Designing a minibinder against a Sporocytophaga DUF4468 domain-containing protein

The site posed two chemical problems: covering a greasy helix rich in leucine, and fitting a patch of strands and loops where hydrophobic side chains sat among charged and polar ones. The target was a DUF4468 domain-containing protein from Sporocytophaga, and the binder had 93 residues. All structures and changes in binding were predictions, not measurements.

Target sequence: MLRKSLQALVILLFIAFTSKGQNLPVDQNTGKITFINIVESAPLTEKDVFTIAQDFGKAKNWPVKSQDDAAYTIVFNAQIPVEYEAVKPGKKDKGVVKFTFSVFCKAGKYRYILTDFVHEGQNGAGSGGKLENTTADCGKDAMLAKSWVIIKNSTQTQVNALIEEFKKKVKEAQNDPAKKSDW

Starting binder: SRQAFLEVVIALLESIIAEMEQMAQDPEERRQILADMPPEILEMMGAPDGGTVDEDLPFFREMLAKLREMLAEARAQNQQFREAQTDEDFGPQ

Backbone model:
Amino acid sequence: MLRKSLQALVILLFIAFTSKGQNLPVDQNTGKITFINIVESAPLTEKDVFTIAQDFGKAKNWPVKSQDDAAYTIVFNAQIPVEYEAVKPGKKDKGVVKFTFSVFCKAGKYRYILTDFVHEGQNGAGSGGKLENTTADCGKDAMLAKSWVIIKNSTQTQVNALIEEFKKKVKEAQNDPAKKSDW
Amino acid sequence: SRQAFLEVVIALLESIIAEMEQMAQDPEERRQILADMPPEILEMMGAPDGGTVDEDLPFFREMLAKLREMLAEARAQNQQFREAQTDEDFGPQ
């Protein structure tokens, strides 16, 4: 029936084209928000990329959660700052989104995995909990629904920027004439 | 998933375009269908006060092309995700 199909299409098109960002990527098997990719890093060795990853997390002041020097794997307890409207009008709240940032290094390629996203409020602000949740754990009395959306969008933007910053550090090393050991 | 959502939207849009093309070949059926449409949909199609189904087909075909590009991007992202997750050298996380 054309009339009902057109009504459904209008609603679906509105949804498809009014989404300003993509949703945070979700691993369909686990339901967890997960940023993952394999990136080529030739001619760098696994040790070269591993050192870059260690320096990257150190520059961010992220604690090392775990490190395997034999497998050239490092996992950080990472975080990013967020700012959003408080429940009280005219006030801003601050918090952090915590996540794990993992780098797995092989000769000529590396894998990164960012996951385990959790929001914590600062200075008495409510904590939203897992970013997978549709509503913040602290409830609507402590977190505006629009602020929860802002936290997720800010996370997507900042995480994508972090990933590009890390990829740029590796790319700069790939192009470094001193690393092109050519006699 | 975004891929599944876009597949549904594209299938619906393809069906609607096919019906609009058939309406252009049958003026009486066209008139009846348009008479029963909600005003919001008629405004989107540019009818009845400003357009016809024939004038709206290029717009819907352009939207279909954009949606197909979006689907191709979503499929590429999903494939990249699966390849990174199951790569033999790195193993599963």

Every replacement was in the binder, and each round was compared with the current lead, initially the starting design.

Round 1. Proline went in place of Leu13, glutamate of Asp36, histidine of Phe90 and lysine of Gln93. The old residues had touched, respectively, target Leu9, Arg3 (by a salt bridge), a patch around Ile38 and Phe104, and Ile113. The variant came out far behind in the prediction, with no reliable placement. Proline may have disrupted the first helix, though any of the four could have contributed.

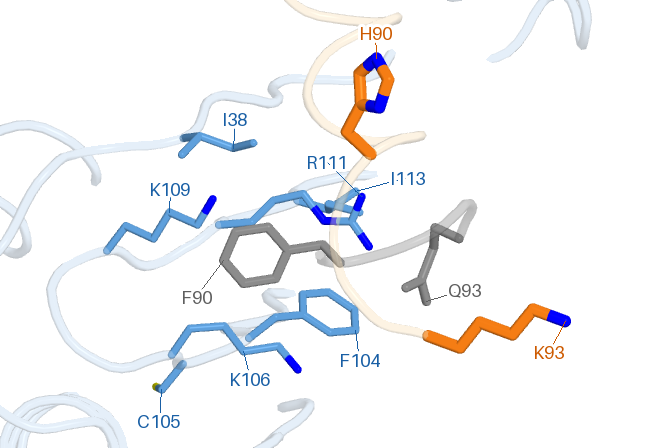
Histidine in place of Phe90 and lysine of Gln93, laid onto the earlier pose near target Ile38, Phe104 and Ile113, with old side chains gray, new ones orange and target residues blue. In every panel, a dashed line is a polar contact in that particular model; the text follows the consensus of the predictions, so the two can differ.

Round 2. Phenylalanine went in place of Leu13, proline of Met23, lysine of Ile33 and tyrosine of Phe90. Leu13 had met target Leu9, Ile33 and (faintly) Met23 had met target Leu2, and Phe90 had occupied its patch. This was inferior by the score, and its position was uncertain. A helical proline and a charge beside leucine were plausible liabilities.

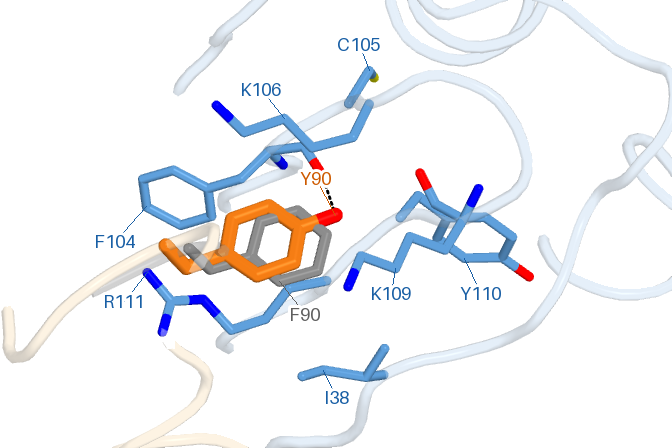
Tyrosine in place of Phe90, near target Ile38, Phe104 and Lys109.

Round 3. Serine went in place of Phe5, valine of Asp36, glutamine of Met37 and isoleucine of Asp87. Phe5 had covered target Leu12, Ile15 and Ala16, Met37 had touched target Leu2 and Leu6, and the aspartates had paired with target Arg3 and Lys109. The set was predicted to weaken binding. No dependable complex emerged, perhaps because hydrophobic cover and salt bridges went together.

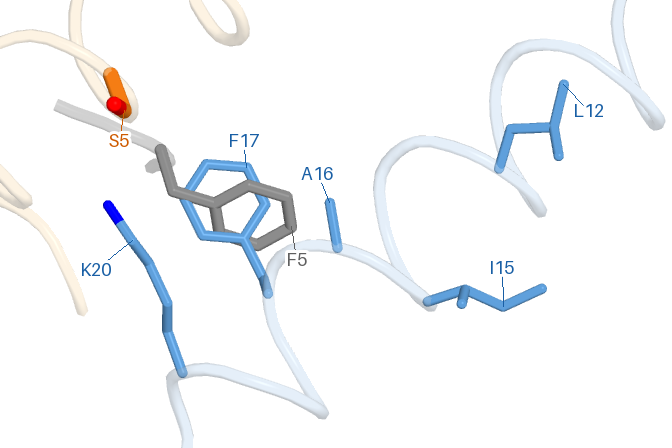
Serine in place of Phe5, near target Leu12, Ile15 and Ala16.

Round 4. Tyrosine went in place of Leu13, valine of Pro38, proline of Ile41 and isoleucine of Phe90, whose partners had included target Leu9, Arg3, Val10 and Phe104, respectively. The design came out behind in the prediction and could not be placed with confidence. Proline may have distorted the third helix, and isoleucine may have fitted the aromatic ring's site poorly.

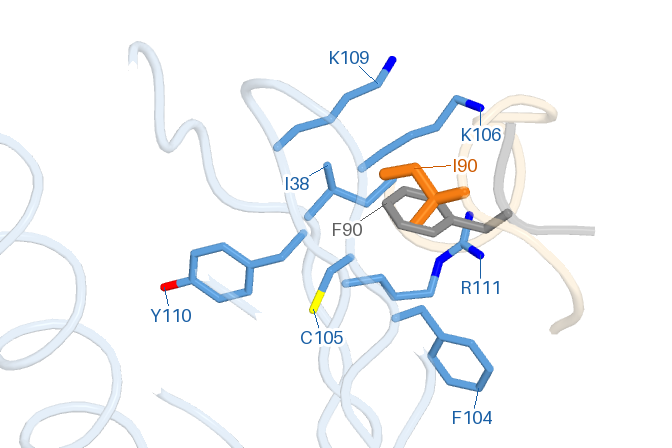
Isoleucine in place of Phe90, near target Ile38, Phe104 and Tyr110.

Round 5. Tyrosine went in place of Phe60, methionine of Gln77, leucine of Phe81 and asparagine of Asp89. Phe60 had grazed target Leu9, and Gln77 had no steady partner. Phe81 had rested against target Asp27, Thr34 and Ile36, while Asp89 had paired with target Lys109. The result was inferior by the score, with an unresolved binding mode. Neutralizing Asp89 was one possible cause.

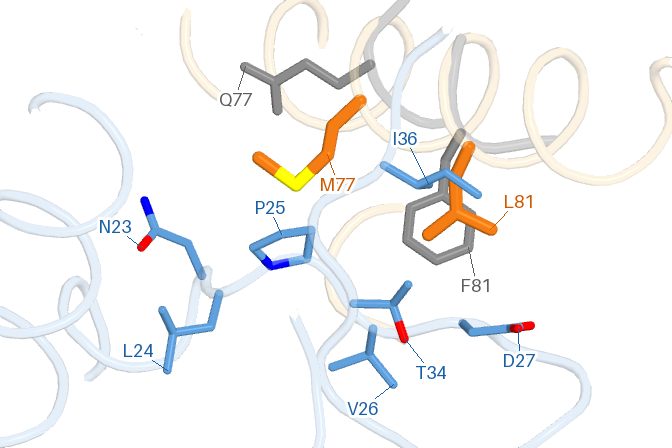
Leucine in place of Phe81 and methionine of Gln77, near target Asp27, Thr34 and Ile36.

Round 6. Valine alone went in place of Ile16, which had touched target Leu2, Ser5, Leu6 and Leu9. The prediction was about level, so the replacement was not kept. Valine reached only target Leu6 and Leu9, and binder Ile33 lost target Leu2. The smaller hydrophobic side chain apparently sufficed.

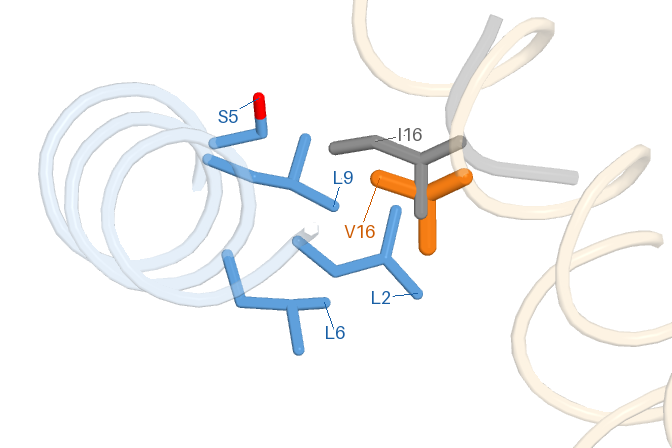
Valine in place of Ile16, near target Leu2, Ser5, Leu6 and Leu9.

Round 7. Aspartate went in place of Ser1, threonine of Leu12, leucine of Met70 and serine of Gln80. Ser1 had brushed target Gln28, Leu12 had lain against target Ser5, Ala8 and Leu9, Met70 had met target Phe17, and Gln80 had hydrogen-bonded to target Asn37. These changes were predicted to weaken binding and left the placement in doubt. Threonine and serine may have been too short to preserve those contacts.

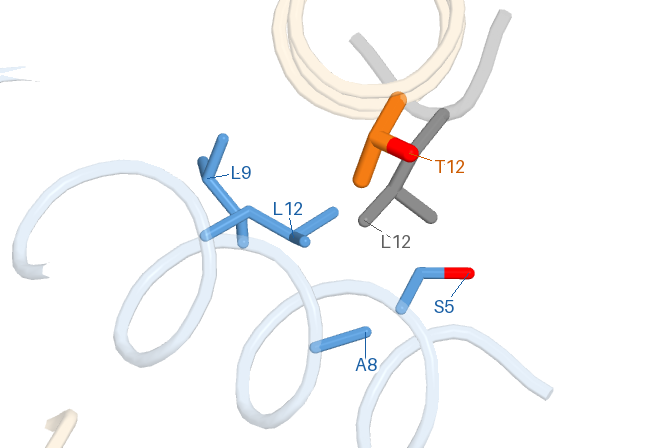
Threonine in place of Leu12, near target Ser5, Ala8 and Leu9.

Round 8. Valine went in place of Ile16, tryptophan of Phe59, methionine of Phe81 and leucine of Gln85. Ile16 had faced the target helix, Phe59 had no steady partner, Phe81 had covered target Asp27, Thr34 and Ile36, and Gln85 had hydrogen-bonded to that Asp27. The variant came out ahead in the prediction and became the current lead.

Val16 touched target Ser5 and Leu9, and Trp59 reached target Leu13, which binder Met63 released. Met81 spread over target Pro25, Val26, Asp27 and Ile36, with Leu85 joining it on the last two. Binder Phe60 also gained target Leu6 and Leu9, and binder Lys66 gained target Phe17. Broader nonpolar packing probably helped, though no single replacement could be credited.

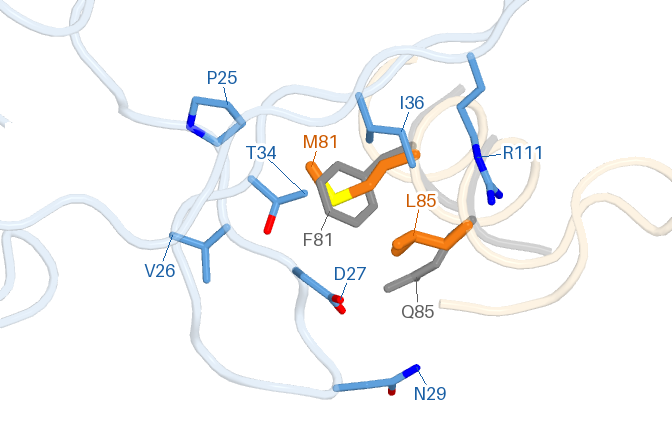
Methionine in place of Phe81 and leucine of Gln85, near target Pro25, Val26, Asp27 and Ile36.

Round 9. Leucine went in place of Arg2, tryptophan of both Ala84 and Asp87, and glutamine of Asp89. Arg2 had skimmed the target around Ser19, Ala84 had nestled against target Ile36, Asn37 and Ile38, Asp87 had touched that Ile38, and Asp89 had paired with target Lys109. This was far inferior by the score, with no trustworthy pose. Tryptophan probably crowded the space that alanine had fitted.

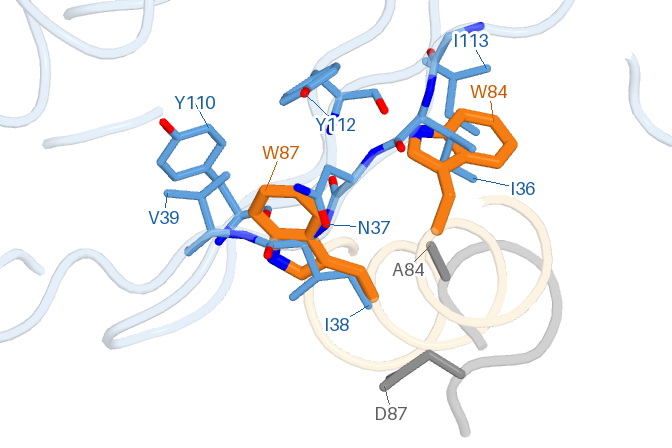
Tryptophan in place of Ala84 and Asp87, laid onto the earlier pose near target Ile36, Asn37 and Ile38.

Round 10. Leucine went in place of Glu19, glutamine of Met81, glycine of Ala84 and tyrosine of Phe90. Glu19 had touched target Leu2, and the others had lined the region around target Ile36 and Ile38. The combination was predicted to weaken binding greatly, and no clear arrangement emerged. Glycine may have loosened the helix while the added polar groups disturbed packing.

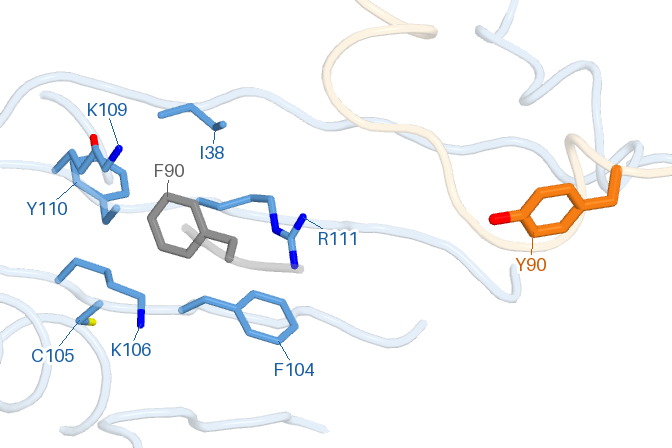
Tyrosine in place of Phe90, laid onto the earlier pose near target Ile38, Phe104 and Lys109.

Round 11. Valine alone went in place of Asn78, which had only grazed target Gln28. It came out far behind in the prediction and could not be positioned reliably. So faint a contact did not explain the loss, and the binder's local shape may have mattered instead.

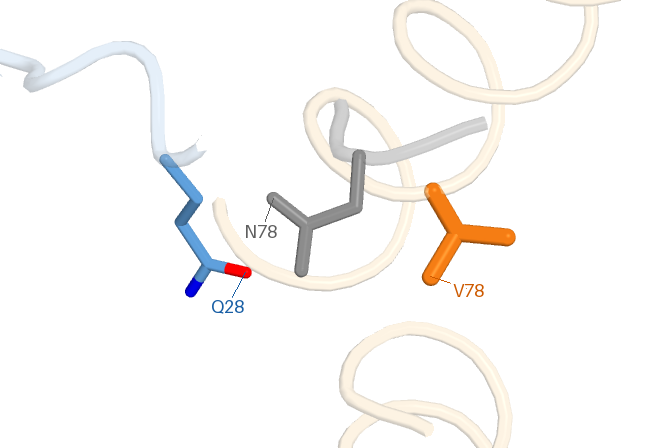
Valine in place of Asn78, near target Gln28.

Round 12. Alanine went in place of Gly51, a loop residue with no steady target contact. The score was essentially unchanged, and the current lead stayed. Alanine likewise found no partner.

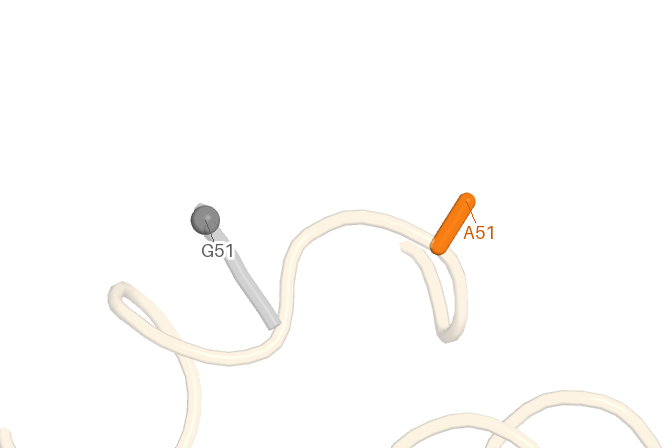
Alanine in place of Gly51, with the old binder laid onto the new pose and no target residue close enough to draw.

Round 13. Glutamate went in place of Arg2, phenylalanine of Trp59, leucine of Phe60 and glutamine of Met81. Arg2 had made glancing contacts, Trp59 had touched target Leu13, Phe60 target Leu6 and Leu9, and Met81 the target's Pro25 loop and Ile36. The variant was inferior by the score. Glu2 hydrogen-bonded to target Asn23, and Gln81 to the backbone of target Thr34 while still touching Ile36. However, Gln81 left the Pro25 loop, and Phe59 and Leu60 had no steady partners. The new bonds apparently did not repay the lost packing.

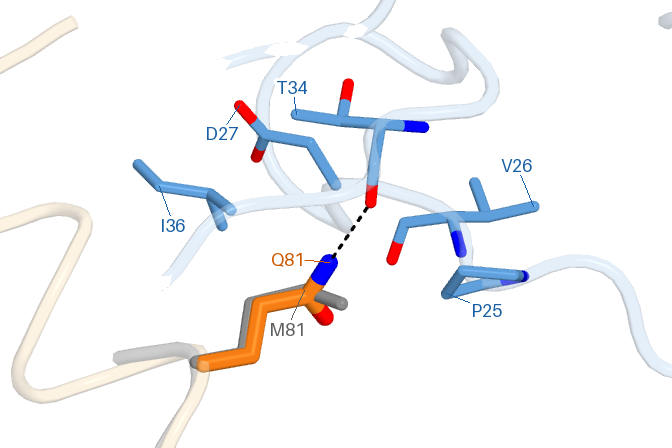
Glutamine in place of Met81, near target Pro25, Thr34 and Ile36.

Round 14. Lysine alone went in place of Met81, which had covered target Pro25, Val26, Asp27 and Ile36. Binding was predicted to weaken sharply, with no convincing placement. Despite the nearby aspartate, this largely nonpolar spot seemed a poor home for a positive charge.

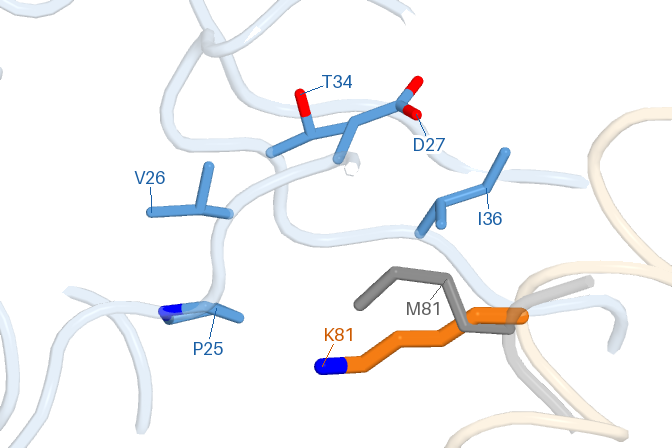
Lysine in place of Met81, near target Pro25, Val26, Asp27 and Ile36.

Round 15. Glutamate went in place of Asp54, isoleucine of Asp56, valine of Ala74 and glutamine of Arg82, all fourth-helix residues without steady target contacts. The design was superior by the score and became the current lead. Only Gln82 reached the target, brushing Asp27 and Asn29, while binder Trp59 lost target Leu13. The contacts explained little, though swapping out two aspartates may have steadied the helix.

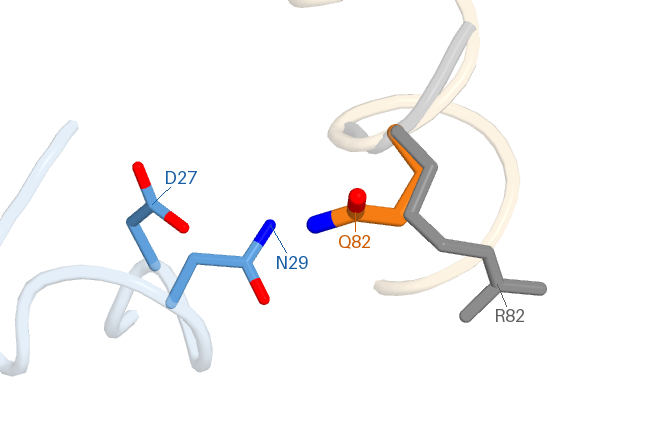
Glutamine in place of Arg82, near target Asp27 and Asn29.

Round 16. Alanine again went in place of Gly51, which still had no steady partner. It came out far ahead in the prediction and was carried forward. Ala51 stayed off the target, but binder Val16, Met20 and Pro38 gained target Ser5, Leu2 and Leu6, respectively. Binder Met45 lost target Leu13 and Phe14, and binder Phe60 lost target Leu9. Alanine may have restrained the loop and reseated the helices. Given round 12, any such benefit seemed to depend on the round 15 replacements.

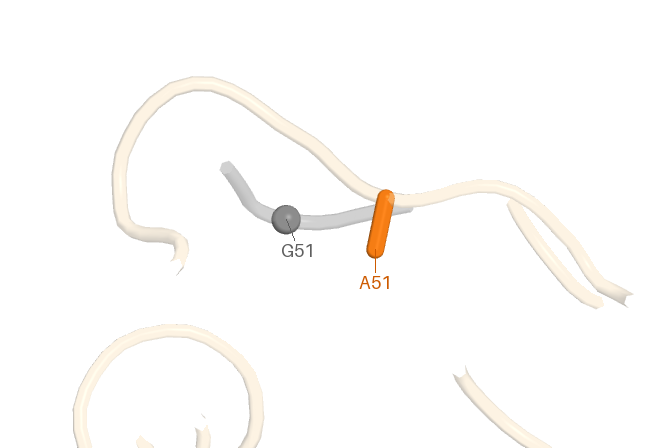
Alanine in place of Gly51, with no target residue close enough to draw.

Round 17. Histidine went in place of Ser1, proline of Arg2, methionine of Leu12 and leucine of Asp87. The first two had grazed the target, Leu12 had touched target Leu9, and Asp87 target Ile38. The variant was inferior by the score. His1 brushed target Ile15, Pro2 had no steady partner, Met12 reached target Ala8, Leu9 and Leu12, and Leu87 kept target Ile38. Binder Val16 lost target Ser5, and binder Leu85 lost target Asp27, so local gains may have cost fit elsewhere.

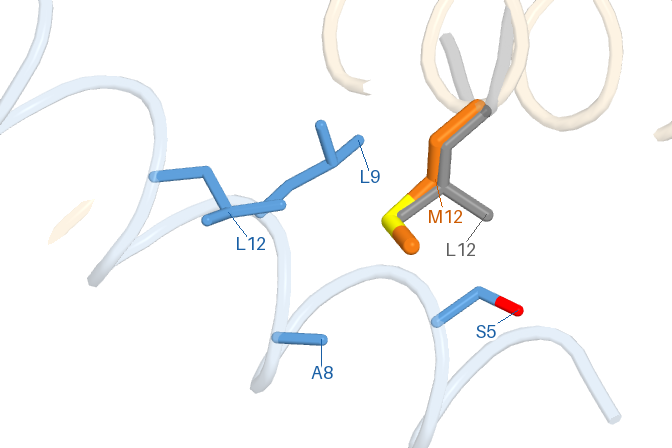
Methionine in place of Leu12, near target Ser5, Ala8, Leu9 and Leu12.

The best design was that of round 16, which also carried the replacements from rounds 8 and 15. It was far superior to the start by the score, with a confidently modelled interface.

Final binder: SRQAFLEVVIALLESVIAEMEQMAQDPEERRQILADMPPEILEMMGAPDGATVEEILPWFREMLAKLREMLAEVRAQNQQMQEALTDEDFGPQ

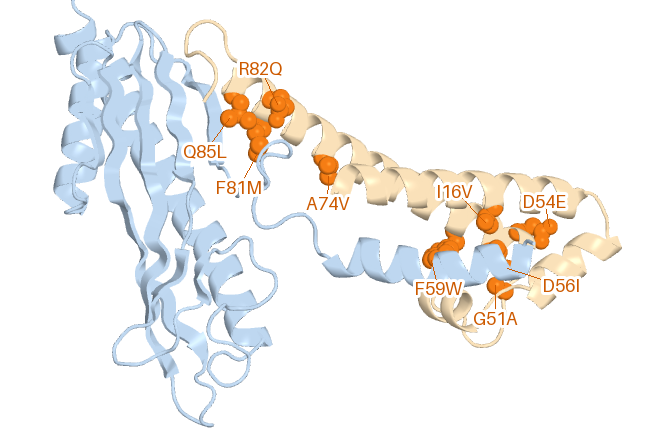
The final complex, with the target pale blue, the binder pale orange and side chains that differ from the start as orange spheres.

The predictions favored hydrophobic cover along the target helix, from binder Phe5, Val9, Leu12, Leu13, Val16, Met20, Met37, Pro38, Ile41 and Phe60, with Met63, Leu67 and Met70 around target Phe17. Near target Ile36 and Ile38, they favored flexible, nonpolar Met81, hydrophobic Leu85, small Ala84 and aromatic Phe90. Polar binder residues suited specific partners: Gln80 with target Asn37, Gln82 with target Asn29, and Asp89 with target Lys109. Alanine at binder position 51 helped without touching the target, but only in the later background.

The clearest things to avoid were lysine at binder position 81 and valine at 78, each tested alone. Helical prolines, bulk at 84 and the loss of Asp89 or Phe90 also accompanied poorer predictions, but only alongside other replacements.